The starting design is a 121-residue nanobody, modelled against a largely helical surface of the transcription elongation factor GreB.

GreB sequence: MNKAFVKESERDDDDDLPEAQALPAGTRNYMTPEGYARLRDELAHLMNVERPSVVQVVSWAASNGDRSENGDYLYGKKRLREIDRRMRFLTKRLDIAEVVDASLQPNRDQIFFGATVVYAGKSGEAQRVSIVGVDEAEPLAGKISWISPVARALIKAREGDTVTLRTPGGVEALDILEVHYPEPAVE

Starting nanobody: EVQLVESGGGVVQPGGSLRLSCAASGFSIYLYGMSWVRQAPGKGPEWVSSIHPIKGSTLYADSVKGRFTISRDNSKNTLYLQMNSLRPEDTALYYCARDRGYNPRRGYDYSSQGTLVTVSS

In silico complex, binder last:
Amino acid sequence: MNKAFVKESERDDDDDLPEAQALPAGTRNYMTPEGYARLRDELAHLMNVERPSVVQVVSWAASNGDRSENGDYLYGKKRLREIDRRMRFLTKRLDIAEVVDASLQPNRDQIFFGATVVYAGKSGEAQRVSIVGVDEAEPLAGKISWISPVARALIKAREGDTVTLRTPGGVEALDILEVHYPEPAVE
Amino acid sequence: EVQLVESGGGVVQPGGSLRLSCAASGFSIYLYGMSWVRQAPGKGPEWVSSIHPIKGSTLYADSVKGRFTISRDNSKNTLYLQMNSLRPEDTALYYCARDRGYNPRRGYDYSSQGTLVTVSS
């Protein structure tokens, strides 16, 4: 008996899903128009393409005999649970989303949701970040959550300001060099 | 290809009822905001009702609140407008539309051709 069978018997805890990162109490679910469309398109793909495909694989594997030794059946069932977990998450987040179109921001020198900010910290090197929704964060691509420590330090400041970043590791001054927003669509 | 095809218009007497249907293809109506819009002869478009994407909460213009009901059947990919207690001023071309983004204030990106509703003795 290997660990896979023991873990499989414990995996019926889909009801104990820690997958959804709960938003802090009272936190709005701001989202860019692009981020909303991306999450909606992922949900559509899971609903209309991926889940039906995996259902077919599971059904085929089930009809071919011994389910307990059929790798396609076992992994297909696991994949279905993963898909359903993801679909529930996307549905909840899209449902409470408040889409903010940053191209419509009139105060374009002040930092709000959807801004792209160039700043310099302790190292003196310029850093470029875009302030996005919690579900859109990609730190390696420079997309930071609007509730992150850096974003909180930057929000409401203007080009030319110096703000204080407070982290567990200490206090750092950030010099705000540039603030950018997407240009509004013509029409 | 996105298409919206409406039906169910016609002539009814004041106080009567009609149910409009709007069959959607090329997208899932569950995932988009959907609206009913009407245009009376010689007038501009008037928003009537909307249904929110996903959760399906509904909104109504004051002129129709309590008389009209928007609904959808996601399994048939079809939007409905139940119109009760019809009045002569409800006479218009009715069409369904898909909200451009996530609410009707951003406009519409697709609409049907329209079905005429005439409320007349």

Numbering runs sequentially along each chain, not by an antibody scheme, and residues are the nanobody's unless marked as GreB's. Tyr30 rests on GreB Met47, Leu31 on GreB Arg40, Leu43 and Ala44, and Tyr32 on that same arginine. Ile54 lies against GreB Leu94 and Asp95, and Lys55 also meets the aspartate. Tyr102 covers GreB Tyr36 and Val99, while Arg106 forms a salt bridge with GreB Asp101. All structures and binding effects here are computed, not measured in a laboratory.

The first mutant changes Tyr30 to Met and Leu31 to Val, and is predicted to bind much more weakly. The original pair covers GreB's helix from Arg40 to Met47, whereas the mutant has no reliable placement. Valine may be too short, but the two effects cannot be separated.

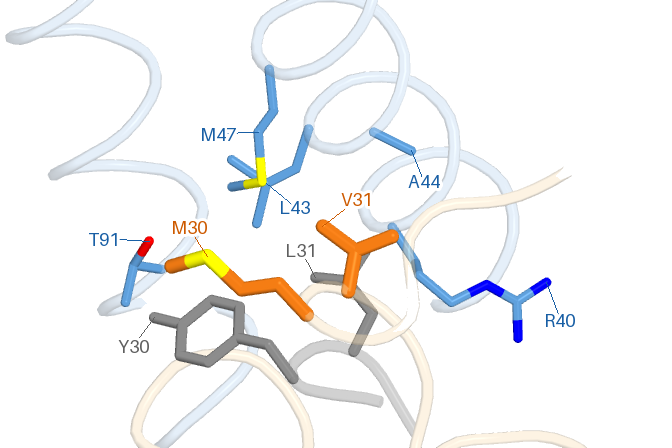
Tyr30 to Met and Leu31 to Val near GreB Arg40, Leu43, Ala44 and Met47, with old side chains gray, new ones orange and target residues blue. Only one of the repeated predictions is pictured each time, with dashes for its possible hydrogen bonds; some don't hold up in repeat predictions, and the text doesn't count them.

Changing only Leu31 to Ile in the starting design is predicted to be very harmful. No convincing complex forms. Isoleucine matches leucine in size but branches nearer the backbone, so the patch at GreB Arg40, Leu43 and Ala44 seems to select for shape as well as hydrophobicity.

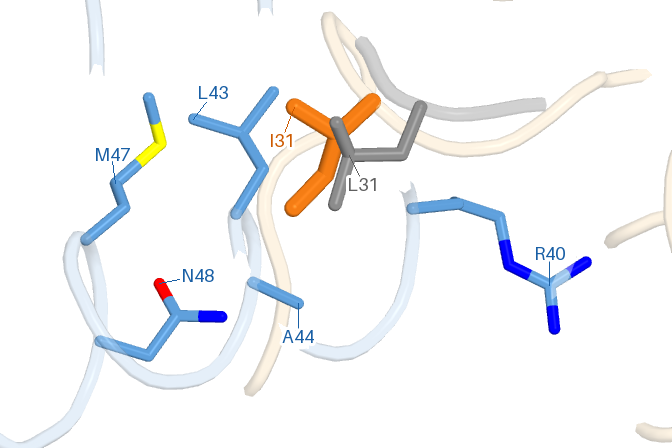
Leu31 to Ile beside GreB Arg40, Leu43 and Ala44.

Ser28 to Leu is predicted to weaken binding. Serine only grazes GreB Asn48, yet with leucine the nanobody's position becomes uncertain. A bulky nonpolar group may suit this polar edge poorly.

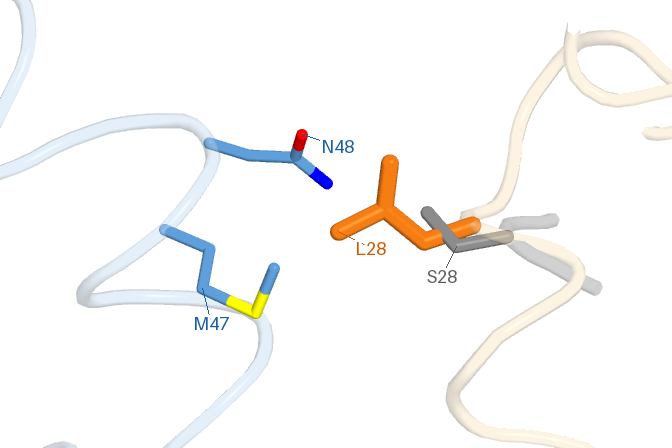
Ser28 to Leu near GreB Met47 and Asn48.

Together, Ser28 to His and Lys55 to His are predicted to be very harmful. Lys55 leans on GreB Asp95 and makes a backbone hydrogen bond to it, but the mutant's model is too uncertain to show what either histidine does. The starting design remains the best so far.

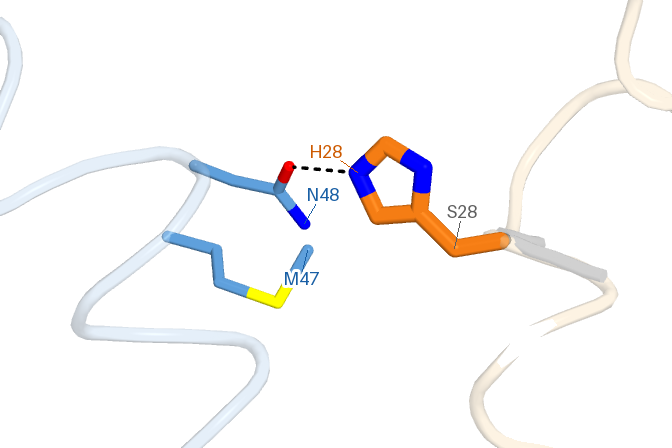
Ser28 to His near GreB Met47 and Asn48.

With Tyr32 to Trp, the nanobody is predicted to bind more tightly. Both rings lie against GreB Arg40, but the larger indole plausibly offers the arginine a broader, electron-rich face. Leu31 also gains contact with GreB Met47. Trp32 is carried forward.

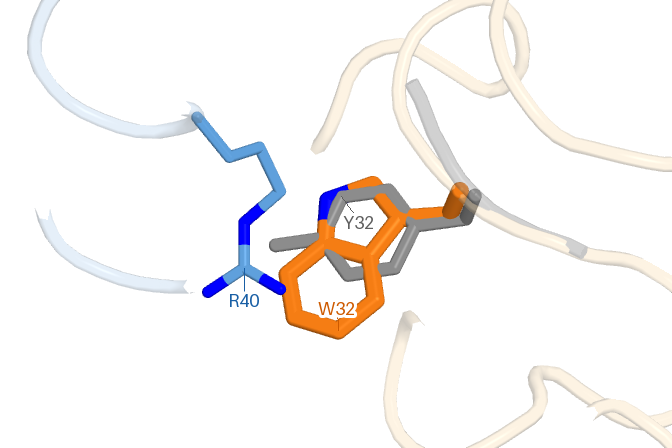
Tyr32 to Trp beside GreB Arg40.

Adding His52 to Arg and Ile54 to Pro is predicted to be helpful. Histidine has no lasting partner, whereas the longer arginine hydrogen-bonds to the backbone of GreB Asp95 and Ala97. Proline keeps isoleucine's contacts with GreB Leu94 and Asp95 and adds GreB Thr91 as the nanobody shifts. Neither can be credited alone, and both join the best design so far.

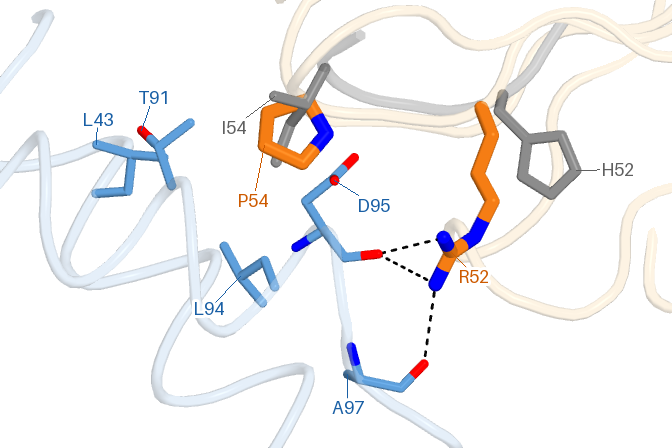
His52 to Arg and Ile54 to Pro near GreB Thr91, Leu94, Asp95 and Ala97.

A mutant combining Pro53 to Phe with Arg100 to Val is predicted to bind far more weakly. Pro53 brushes GreB Tyr36 and Asp95, and Arg100 makes a backbone hydrogen bond to GreB Arg40. The mutant cannot be placed reliably, perhaps because of crowding or altered loop shapes.

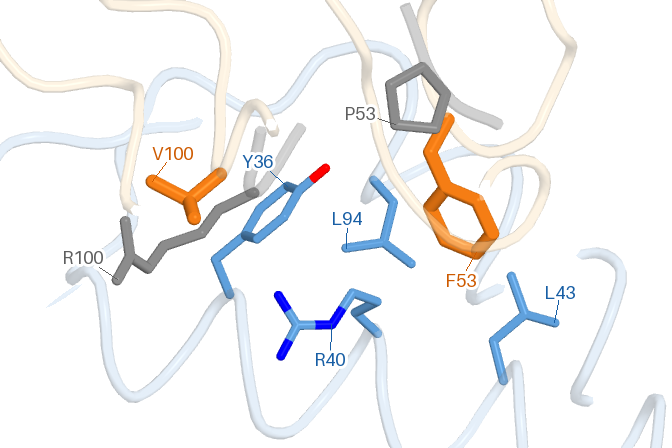
Pro53 to Phe and Arg100 to Val near GreB Tyr36, Arg40 and Leu94.

Ser28 to Thr with Trp32 to Tyr is predicted to be harmless, though no improvement. Neither residue at 28 holds a steady contact, and either ring at 32 meets GreB Arg40, although the nanobody repositions. The best design so far keeps Ser28 and Trp32.

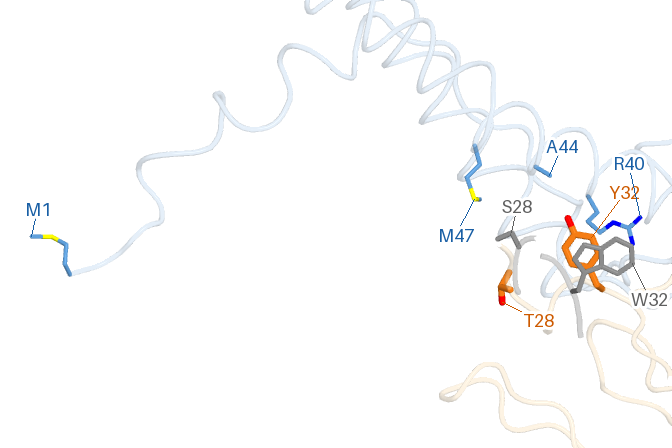
Ser28 to Thr and Trp32 to Tyr near GreB Arg40, Ala44 and Met47.

Predicted binding falls sharply with the pairing of Tyr30 to Gln and Arg100 to Asp. In a shifted complex, position 30 trades packing against GreB Met47 for a hydrogen bond to GreB Asp95, and Leu31 reaches GreB Leu94. Asp100 keeps the backbone bond to GreB Arg40 and adds a salt bridge with it, but sits close to GreB Asp41. Charge repulsion and lost packing may outweigh the gains.

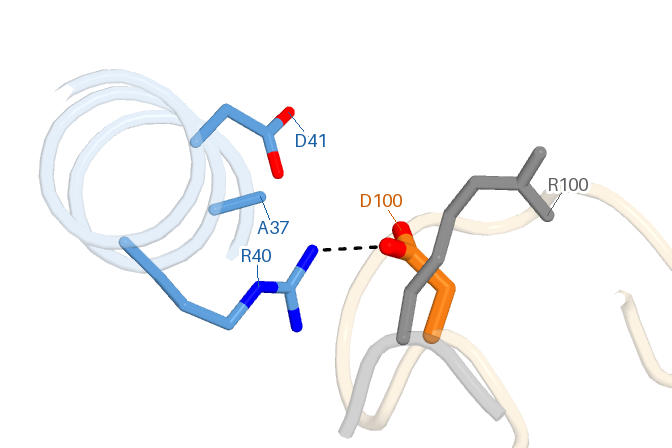
Arg100 to Asp near GreB Arg40 and Asp41, with the earlier nanobody superimposed on the new pose.

Arg52 to Asn together with Tyr102 to Met is predicted to be very harmful. It removes both the arginine that bonds to GreB's backbone and the ring covering GreB Pro33, Tyr36 and Val99. No dependable arrangement emerges, and either loss could be responsible.

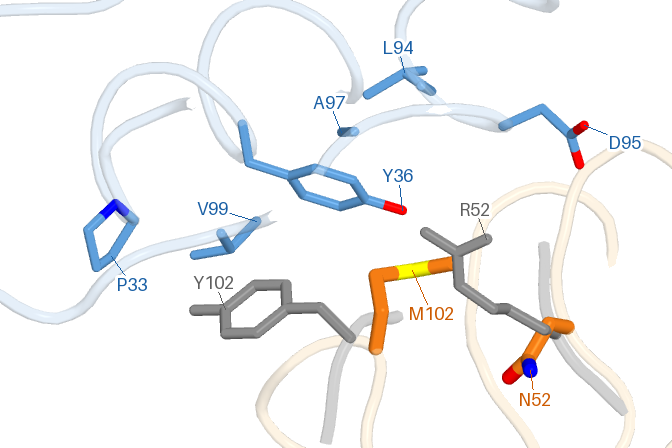
Arg52 to Asn and Tyr102 to Met near GreB Tyr36, Asp95, Ala97 and Val99, with the mutant superimposed on the earlier pose.

The mutant carrying Tyr30 to Met and Lys55 to Ser is predicted to bind more tightly. Flexible, nonpolar methionine preserves the contact with GreB Met47. Lysine at this stage merely rests against GreB Thr91 and Asp95, while serine hydrogen-bonds to the aspartate through both backbone and hydroxyl. Pro54 also reaches GreB Leu43. Both replacements are kept, their separate contributions unknown.

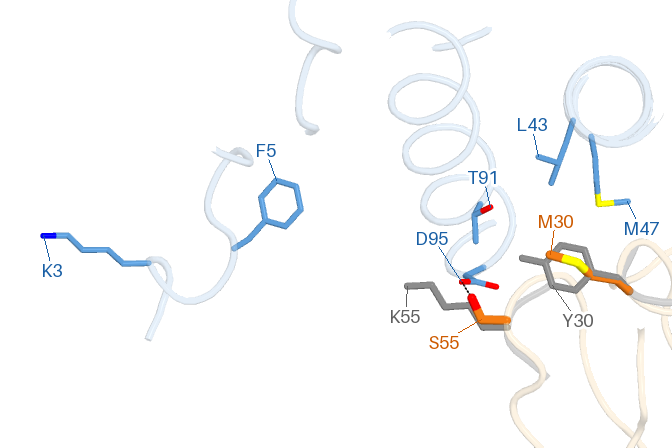
Tyr30 to Met and Lys55 to Ser near GreB Leu43, Met47, Thr91 and Asp95.

Pro53 to His is predicted to be very harmful. Proline only skims GreB Tyr36, Leu94 and Asp95, yet without it the complex is poorly defined. As with phenylalanine, a large ring may not fit, or the loop may need proline's rigidity.

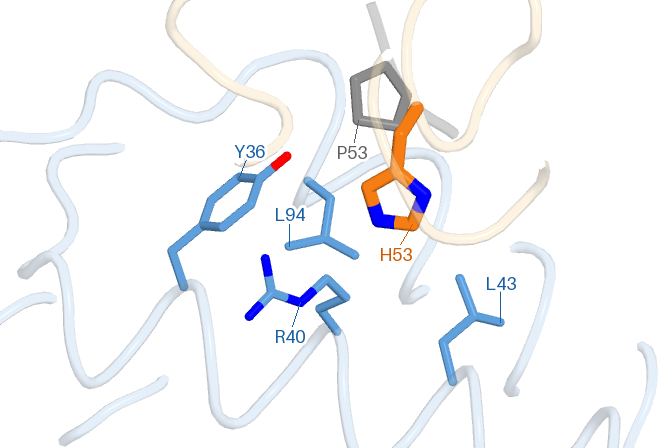
Pro53 to His near GreB Tyr36, Arg40, Leu43 and Leu94.

Ser55 to Arg greatly weakens predicted binding. Although a positive charge might seem suited to GreB Asp95, serine's hydrogen bonds give way to an unsettled model. Close fit probably matters more here than opposite charge.

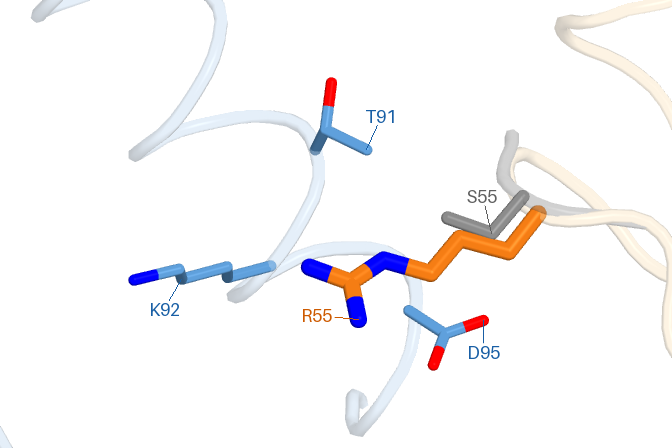
Ser55 to Arg near GreB Thr91, Lys92 and Asp95.

With Trp32 to Phe, the nanobody is predicted to bind much more weakly. It has no trustworthy placement, suggesting that the smaller ring cannot stand in for the indole against GreB Arg40.

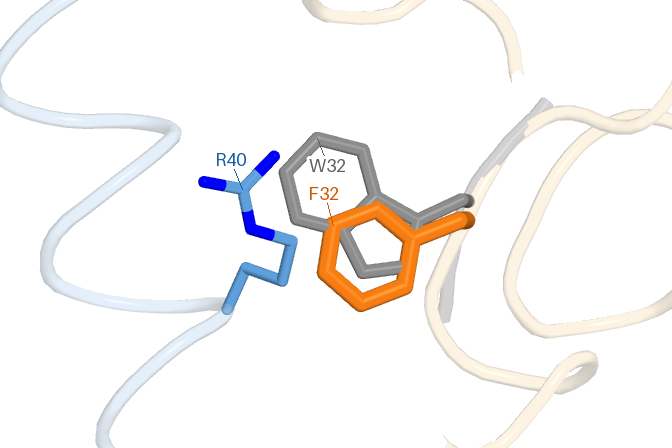
Trp32 to Phe beside GreB Arg40.

Reverting Arg52 to His and Pro54 to Ile is predicted to be very harmful. Histidine loses the bonds to the backbone of GreB Leu94, Asp95 and Ala97, and isoleucine keeps proline's contacts except GreB Leu43. Arg100 also loses its bond to GreB Arg40. Renewed contacts of Tyr102 with GreB Pro33 and Arg106 with GreB Asp101 apparently do not compensate.

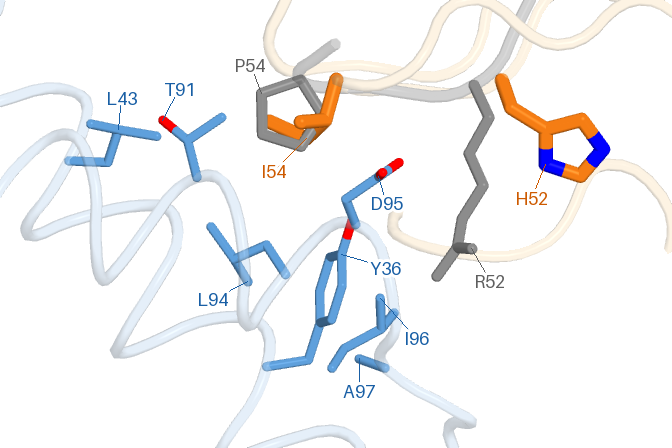
Arg52 to His and Pro54 to Ile near GreB Leu43, Leu94, Asp95 and Ala97.

Ser28 to Thr alone leaves predicted binding about unchanged. Serine lightly touches GreB Met47 and Asn48, and threonine hydrogen-bonds to the latter, but Arg52 loses its bonds to GreB's backbone. Gain and loss may offset each other, and Ser28 stays.

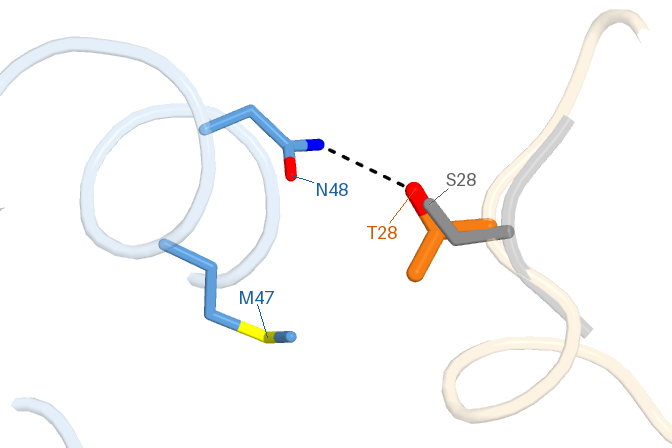
Ser28 to Thr near GreB Met47 and Asn48.

Combining Trp32 to Tyr with Pro54 to Ile is predicted to be very harmful. This alters the packing at GreB Arg40 and around GreB Leu94 at once, and leaves the complex too uncertain to assign a cause.

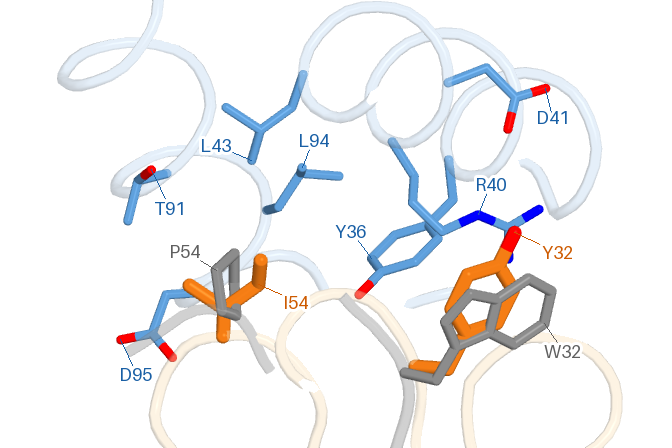
Trp32 to Tyr and Pro54 to Ile near GreB Arg40, Leu43, Leu94 and Asp95.

The single mutant Trp32 to Tyr is predicted to bind far more weakly. Tyrosine still meets GreB Arg40, but Arg100 loses its bond to that residue and Arg52 its bond to GreB Leu94. Since tyrosine is tolerated alongside Thr28 in an earlier design, tryptophan's advantage seems to depend on its surroundings.

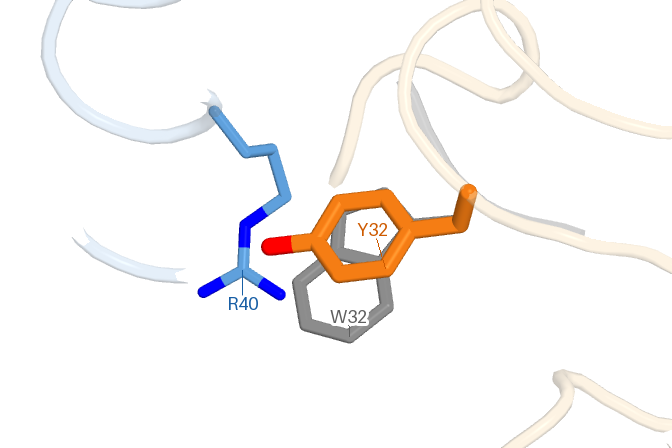
Trp32 to Tyr beside GreB Arg40.

The best design overall carries Tyr30 to Met, Tyr32 to Trp, His52 to Arg, Ile54 to Pro and Lys55 to Ser. It is predicted to bind much more tightly than the start, through a confidently modelled interface.

Final nanobody: EVQLVESGGGVVQPGGSLRLSCAASGFSIMLWGMSWVRQAPGKGPEWVSSIRPPSGSTLYADSVKGRFTISRDNSKNTLYLQMNSLRPEDTALYYCARDRGYNPRRGYDYSSQGTLVTVSS

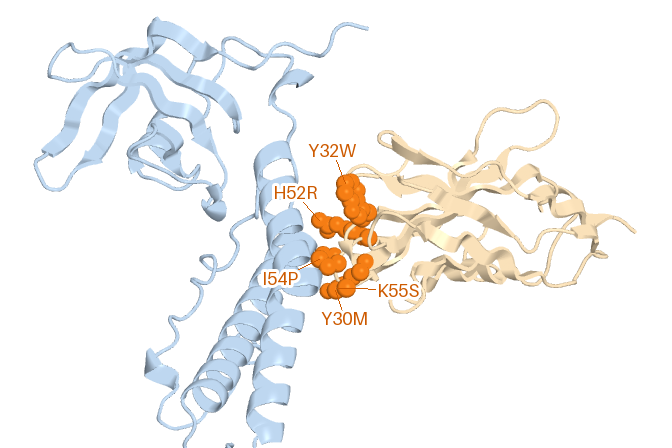
The final complex, with GreB pale blue, the nanobody pale orange and side chains that differ from the start as orange spheres.

The predictions favor a binder that grips two neighboring parts of GreB. Along GreB's helix from Arg40 to Met47, they favor nonpolar packing from Met30, leucine's particular shape at 31 and a broad tryptophan ring at 32, supported by Arg100's backbone hydrogen bond. Around GreB Leu94 to Ala97, they favor a long hydrogen-bond donor, Arg52, paired with compact Pro54, and a small hydroxyl side chain at 55. Tyr102 adds aromatic cover over GreB Tyr36 and Val99, while position 28 accepts serine or threonine.

They disfavor branching near the backbone at 31, smaller rings at 32 in the final setting, large rings in place of Pro53, and bulk at 28 or 55. Adding a charge simply to match one on GreB also warrants caution: arginine at 55 is predicted to be harmful, and aspartate at 100, tried only in a pair, brings a like charge close to GreB Asp41.